# Changes to a minibinder for a Muribaculaceae periplasmic heavy metal sensor

The binder covers a largely helical surface of the target, a periplasmic heavy metal sensor from Muribaculaceae, where aromatic and methionine side chains lie among many arginines. The binder has 69 residues and three helices. All structures and binding effects here are predictions from modelled interfaces, not measurements.

Target sequence: MLAITATSIAGATDKGQRAKWFEEMRRYKSEYIAERLKLDDKQKAEFTPVYEQMDIEIGRLNHEMRQLERNIRKNGESVTETEYEKAAEAQFEMRAKEASIERTYFPKFKKILTPQQLYELKNAERDFNRNLMDKHRRIRGNKH

Starting binder: MDETARDILVELVGKLMYEVIRYLANNPGDDLETVVRRFVKDELKDDNDEDFPDELTDRVVRSIREFLA

The two are predicted to dock like this:
């Protein structure tokens, strides 16, 4: 059982606890996707680490872009023209770079998943997003 | 709000929850509401509804707090 305490939401002093929140959330997402796609044990063992690697890579991309934006907000008039151009380029390229990461991982998924499972992967991700709050309610004793 | 808009909102809230929690894991000193507001602004770049960004921000903040409680 994942134990999330009131101290985990206390704010700036919970640095290690925020990492635990996400690690548990990422594992839950991977498990949800595996169940939704009806992966067998071999597929699940091969898919899960590859899928989590892709998610980490996308997360690093998002982090880098937001750090560029944060630098601009913090430094105001000392921001150089080159820094502005770099941040603007990142904004224009964000979706394309994210899609490029996903495209890089497609051949790896193709080796593990059936074509039908590959087709359903994006729908499984949308279903995860749609049901994230419902899963939380169901675990905490919500009746159905 | 009609059912189509509610379904879109639920999916969007879930998406933003995941992304914000991922961000905060890598930026543990950042304030939750400030981060959510920035993510919402980025998601809704050309939205002409002045109240929807604030509504979405509030819902995502509440959902994250409930999720972590």
């Amino acid at each position: 059982m994942l134990a999330i305490t009131a101290t985990s939401i206390a704010g700036a002093t919970d640095k290690g606890q925020r990492a635990k929140w996400f690690e548990e959330m990422r594992r839950y997402k991977s498990e949800y996707i595996a169940e939704r796609l009806k992966l067998d044990d071999k597929q699940k063992a091969e898919f899960t680490p590859v899928y989590e690697q892709m998610d980490i890579e996308i997360g690093r991309l998002n982090h880098e872009m937001r750090q560029l934006e944060r630098n601009i907000r913090k430094n105001g008039e000392s921001v150089t023209e080159t820094e502005y151009e770099k941040a603007a380029e990142a904004q224009f390229e964000m979706r394309a770079k994210e899609a490029s990461i996903e495209r890089t991982y497609f051949p790896k998924f193709k080796k593990i998943l059936t074509p039908q499972q590959l087709y359903e992967l994006k729908n499984a991700e949308r279903d995860f997003n749609r049901n994230l709050m419902d899963k939380h309610r169901r675990i905490r004793g919500n009746k159905h | 709000m009609d059912e189509t808009a509610r379904d879109i909102l639920v999916e969007l809230v879930g998406k933003l929850m995941y992304e914000v929690i991922r961000y905060l894991a890598n930026n543990p000193g950042d304030d939750l509401e400030t981060v959510v507001r920035r993510f919402v602004k980025d998601e809704l770049k050309d939205d002409n509804d002045e109240d929807f960004p604030d509504e979405l921000t509030d819902r995502v903040v509440r959902s994250i707090r409930e999720f972590l409680a």

Every change is made in the binder, and each trial is compared with the best design so far, initially the starting binder.

## The first helix, adjoining loop and second helix

Trial 1 makes p.Glu11Tyr + p.Lys15Thr in the first helix. Glu11 lies against target Arg126 and forms a salt bridge with target Arg130, while Lys15 grazes target Asn129. Predicted affinity falls sharply. The variant has no reliable placement on the target; losing an acid beside arginines may contribute.

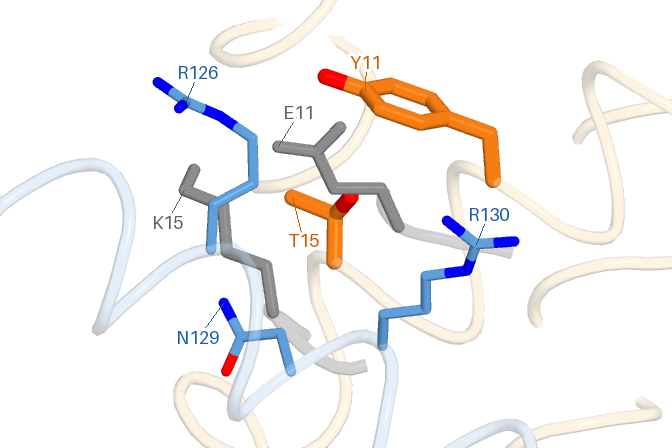
The p.Glu11Tyr + p.Lys15Thr changes near target Arg126, Asn129 and Arg130, with old side chains gray, new ones orange and target residues blue. These views use one predicted model apiece and draw its polar contacts as dashes; some don't hold up in repeat predictions, and the text doesn't count them.

Trial 2 combines p.Arg22Phe + p.Phe39Trp. Arg22, in the first helix, contacts target Phe22 and Gly59 and pairs with target Asp55. Phe39, in the second, rests against target Arg66. The binding prediction is a large loss. No dependable pose emerges, possibly because phenylalanine cannot replace the salt bridge.

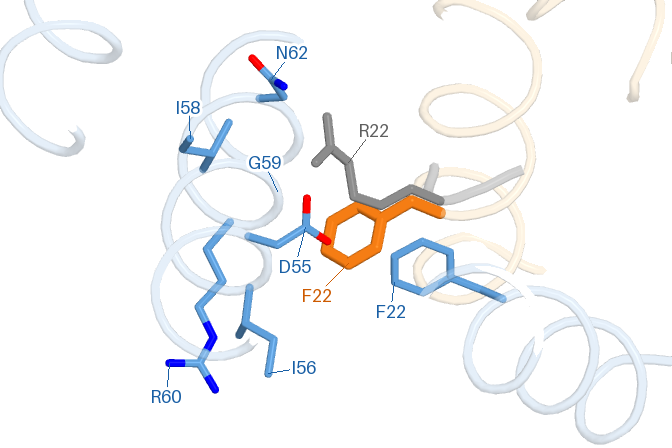
The p.Arg22Phe change, overlaid on the earlier pose, near target Phe22, Asp55 and Gly59.

Trial 3 tests p.Lys15Ile + p.Asp30Glu. Lys15 has only its slight contact, whereas loop residue Asp30 forms a backbone hydrogen bond with target Arg18 and a salt bridge with target Arg70. Incorporating both is expected to reduce affinity greatly. The binding position becomes uncertain. Glutamate preserves the charge, so its extra length or the loss of Lys15 may be responsible.

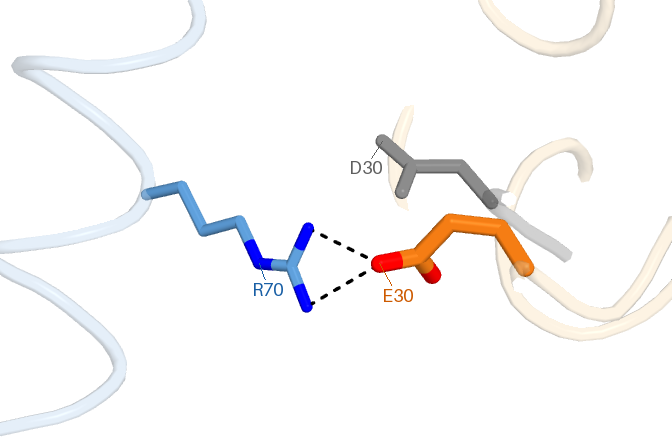
The p.Asp30Glu change beside target Arg70.

Trial 4 introduces p.Val10Glu + p.Gly14Tyr in the first helix. Val10 touches target Arg130, and Gly14 just reaches target Asn129 and Leu132. Set against the best design so far, this is a much weaker predicted binder. It cannot be placed with confidence; tyrosine may need room that the close approach at glycine does not allow.

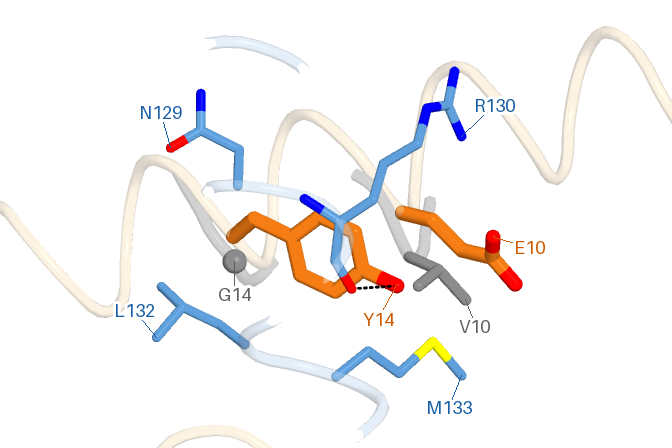
The p.Val10Glu + p.Gly14Tyr changes near target Asn129, Arg130, Leu132 and Met133.

Trial 5, p.Gly14Pro + p.Asp30His, replaces that close-lying glycine and the acid paired with target Arg70. In the comparison, the variant is modelled to bind far more weakly. Its pose is unresolved. Proline could distort the helix, and histidine gives up the negative charge.

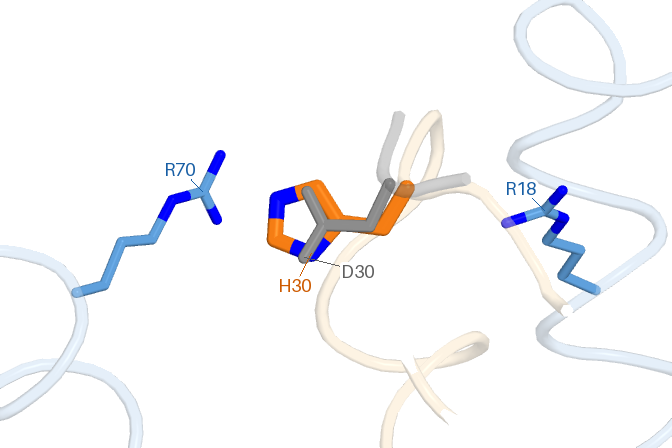
The p.Asp30His change, overlaid on the earlier pose, with target Arg18 and Arg70.

Trial 6 makes p.Arg22Tyr + p.Phe39Glu, replacing the partners of target Asp55 and Arg66. The pair appears highly detrimental to predicted binding. No credible arrangement is found. Glutamate might suit the target arginine, but any benefit seems outweighed by losing the Arg22 charge or the Phe39 ring.

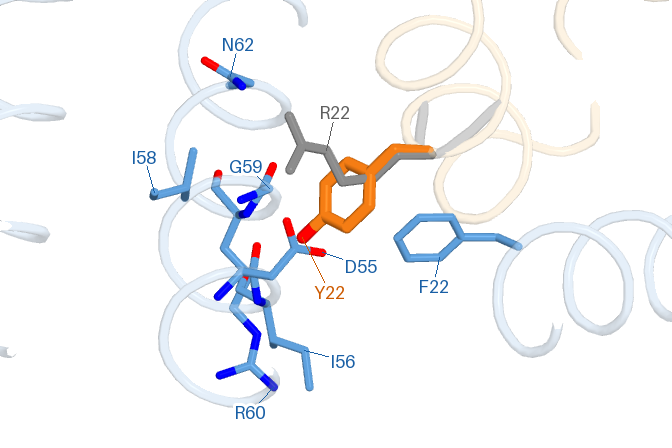
The p.Arg22Tyr change, overlaid on the earlier pose, near target Phe22, Asp55 and Gly59.

Trial 7 combines p.Glu11Tyr + p.Asp30Gln + p.Ala69Ser. The acids pair with target Arg130 and Arg70, respectively, and terminal Ala69 brushes target Arg140. Predicted affinity drops steeply. The complex is again poorly defined, plausibly because both salt bridges are removed. The starting binder remains the best design so far.

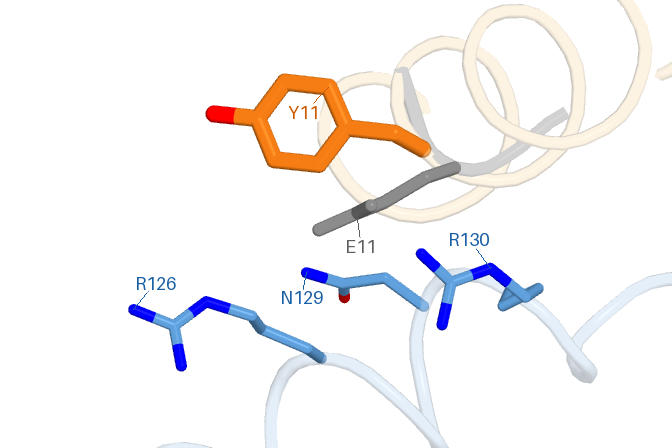
The p.Glu11Tyr change, overlaid on the earlier pose, near target Arg126, Asn129 and Arg130.

## The binder's C-terminal end and the neighbouring helices

Trial 8 makes p.Arg59Gln + p.Phe67Trp in the third helix. Arg59 has no persistent target contact, while Phe67 lies against target Met25 and Leu132. The binding prediction is a gain, and both changes are carried forward. Trp67 keeps those contacts and adds target Tyr28 and His136. Gln59 grazes target Met133, and binder Tyr18 gains contact with target Arg26. The larger ring probably covers this patch better, although removing a positive charge near a basic target could also help.

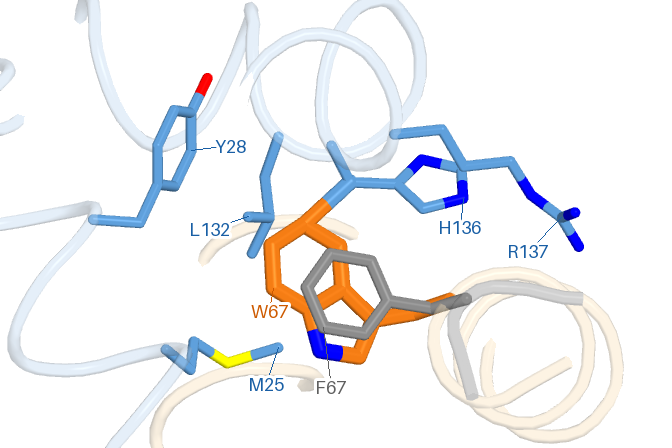
The p.Phe67Trp change among target Met25, Tyr28, Leu132 and His136.

Trial 9 tests p.Arg22Phe + p.Leu68Met. Arg22 pairs with target Asp55, and Leu68 touches target Trp21. Incorporating these is expected to lower affinity severely. Met68 keeps its contact, and the new phenylalanine meets target Phe22 and His63, but the salt bridge disappears. The binder shifts, and its Tyr18 loses target Phe128, suggesting that Arg22 helps hold the first helix in place.

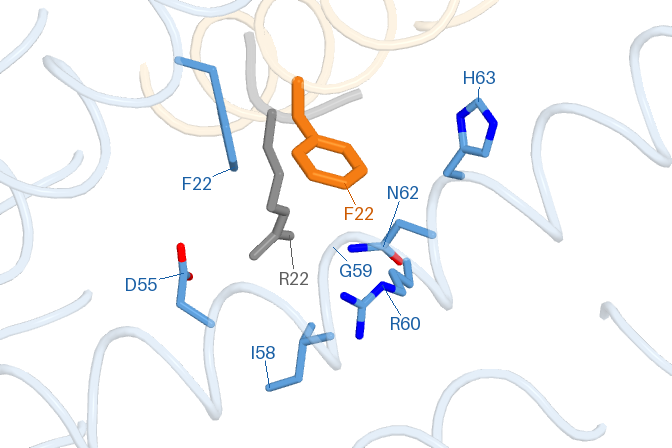
The p.Arg22Phe change near target Phe22, Asp55 and His63.

Trial 10 introduces p.Lys15Asn + p.Ala69Tyr, at residues that only skim target Asn129 and Arg140. This variant is a far weaker predicted binder than the best design so far. It adopts a different pose, with Asn15 hydrogen bonded to target His136 and Tyr69 making a backbone hydrogen bond with target Arg130. The slight original contacts do not explain the rearrangement.

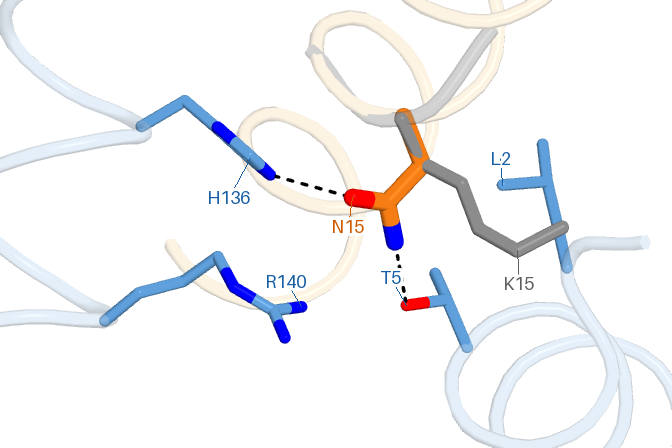
The p.Lys15Asn change, with the old binder overlaid on the new pose, near target Leu2, Thr5, His136 and Arg140.

Trial 11 makes p.Arg38Leu + p.Ala69Glu. Arg38, in the second helix, lies against the similarly charged target Arg73; Ala69 brushes target Arg140. The variant and the best design so far are predicted to bind about equally, and the changes are not kept. Leu38 only grazes target Arg66 and Arg73, Glu69 finds no lasting partner, and binder Asn27 loses a hydrogen bond to target Arg70. Lost contact may offset the relief of repulsion.

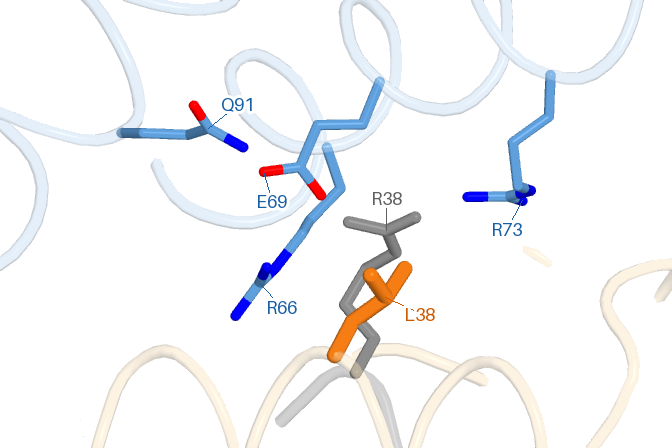
The p.Arg38Leu change near target Arg66, Glu69 and Arg73.

Trial 12, p.Arg22Phe + p.Phe39Ala, again replaces the partners of target Asp55 and Arg66. It appears very damaging to computed binding. No trustworthy pose results. Large, acidic and small replacements for Phe39 have all accompanied the loss of Arg22, so their own effects remain unknown.

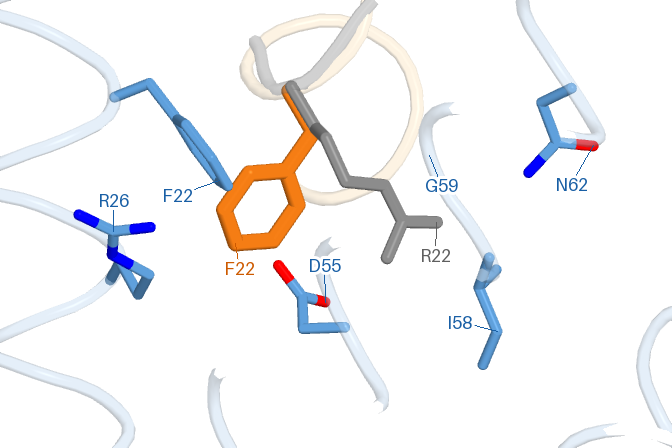
The p.Arg22Phe change, overlaid on the earlier pose, near target Phe22, Arg26 and Asp55.

Trial 13 combines p.Asp7Glu + p.Val10Met + p.Leu68Met. In the first helix, Asp7 grazes target Arg130, and Val10 now contacts target Arg130 and Met133; Leu68 touches target Trp21. Predicted affinity rises, and all three changes are kept. Glu7 lies more fully against target Arg130, while both methionines preserve their predecessors' contacts. Binder Trp67 trades target Leu132 for Glu24 and hydrogen bonds to the backbone of target Trp21. Longer, flexible side chains may improve the fit, though none can be credited alone.

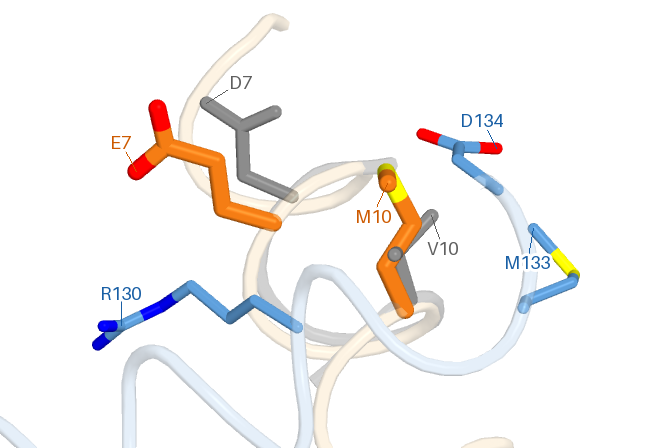
The p.Asp7Glu + p.Val10Met changes near target Arg130, Met133 and Asp134.

## The loop and the surrounding helical contacts

Trial 14 makes p.Gly29Asp + p.Arg38Asp + p.Trp67Glu. Loop residue Gly29 skims target Arg18, Arg38 adjoins target Arg73, and Trp67 covers a broad patch including target Trp21, Met25, Tyr28 and His136. The binding prediction is essentially no change, and the variant is set aside. Asp29 still only skims its neighbour, but Asp38 pairs with target Arg70, Glu67 with target Lys135, and binder Glu19 with target Arg66. These salt bridges may compensate for the lost aromatic surface.

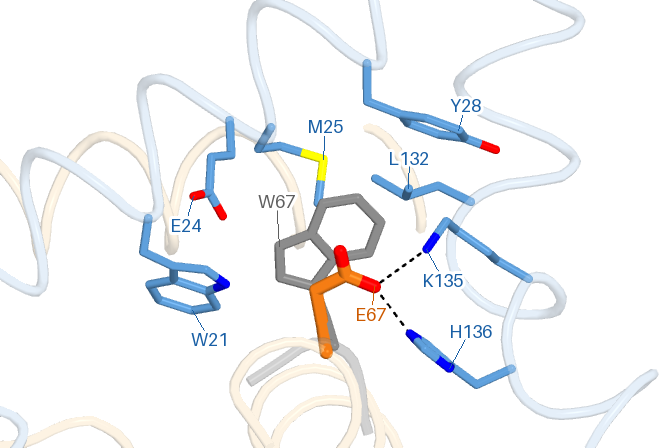
The p.Trp67Glu change near target Trp21, Met25, Tyr28, Lys135 and His136.

Trial 15 tests p.Glu19Asp + p.Asn27His. Glu19, in the first helix, has no stable target contact. Loop residue Asn27 hydrogen bonds to target Gln67 and makes a backbone hydrogen bond with target Arg18. Incorporating both is expected to boost affinity, and they are carried forward. His27 retains those bonds and rests against target Arg70, while binder Met17 gains contact with target Met133. Asp19 remains unengaged, making the added ring the likelier, though untested, explanation.

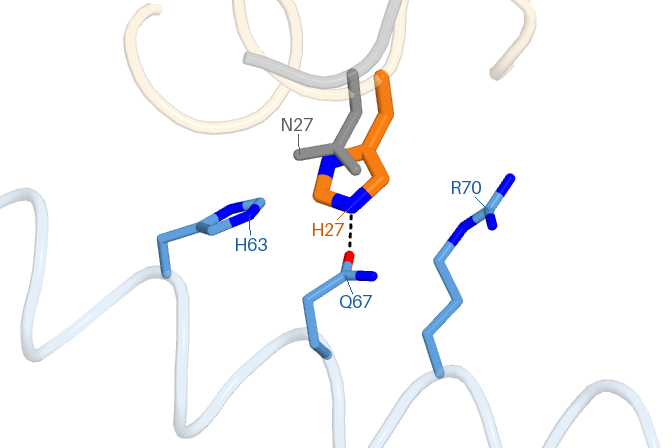
The p.Asn27His change beside target His63, Gln67 and Arg70.

Trial 16 introduces p.Thr4Ser + p.Arg22Phe + p.Arg38Glu. Thr4 has no regular target partner, Arg22 pairs with target Asp55, and Arg38 adjoins target Arg73. Against the best design so far, this is a weaker predicted binder. Ser4 stays unengaged, and the new phenylalanine touches target Phe22, Gly59, Arg60 and His63. Glu38 forms salt bridges with target Arg70 and Arg73, and binder Asp19 with target Arg66. These may soften the loss of the target Asp55 pairing and of binder His27's contact with target Arg70.

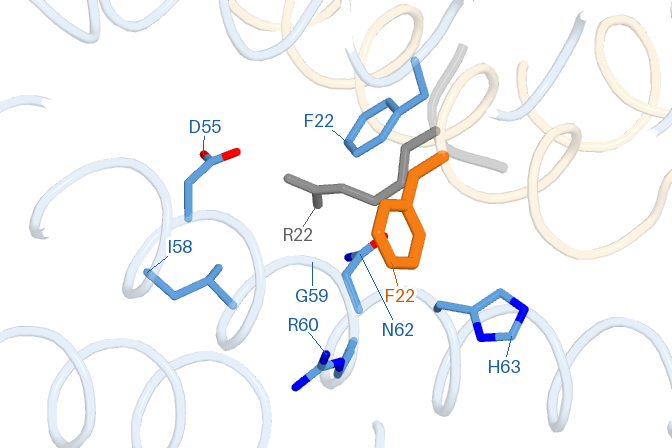
The p.Arg22Phe change near target Phe22, Asp55, Gly59, Arg60 and His63.

Trial 17 makes p.Leu24Tyr + p.Asp30Tyr. Leu24, late in the first helix, contacts target Arg18; Asp30 engages target Arg18 and Arg70. The variant is modelled to bind much more weakly and is not kept. Tyr24 hydrogen bonds to target Arg18 and Tyr30 to target Arg70, but the salt bridge goes, as do the contacts of binder Asn26 with target His63 and binder His27 with target Arg70. Bulky rings may unsettle the loop.

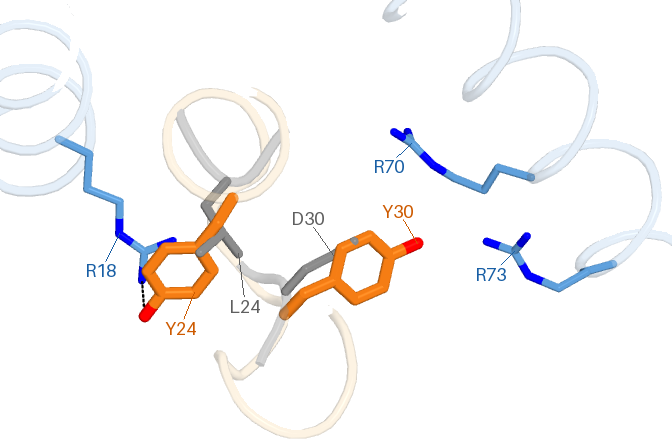
The p.Leu24Tyr + p.Asp30Tyr changes near target Arg18, Arg70 and Arg73.

## The resulting interface

The best design overall comes from trial 15 and carries p.Asp7Glu + p.Val10Met + p.Glu19Asp + p.Asn27His + p.Arg59Gln + p.Phe67Trp + p.Leu68Met. Its interface is confidently modelled, and its predicted binding is far better than that of the start.

Final binder: MDETAREILMELVGKLMYDVIRYLANHPGDDLETVVRRFVKDELKDDNDEDFPDELTDQVVRSIREWMA

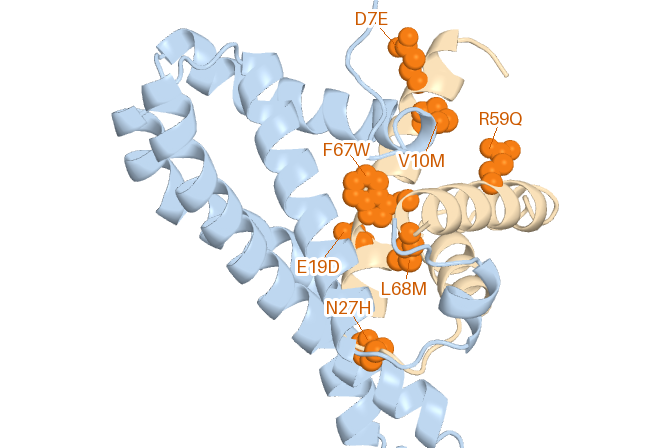
The final complex, with the target pale blue, the binder pale orange and side chains that differ from the start as orange spheres.

The predictions favor a nonpolar centre supported by matched charges. Binder Met17, Tyr18 and Ile21, never varied, together cover target Phe22, Met25, Phe128, Leu132 and Met133. Binder Arg22 supplies a positive charge for target Asp55, Glu11 a negative one for target Arg126 and Arg130, and Asp30 a short acid for target Arg70. Every variant replacing one of these three is predicted to bind worse, though always with other changes present.

At the edges, the predictions favor combinations containing glutamate at binder position 7, methionine at 10 and 68, a hydrogen-bonding ring at 27 and tryptophan at 67. Glutamate at 67 is tolerated alongside other added acids, and position 38 accepts leucine or aspartate in the combinations tried. The predictions argue against aromatic residues at 22, tyrosine or proline at 14, and replacing Lys15 despite its slight contact, as well as against trading an established salt bridge for extra bulk.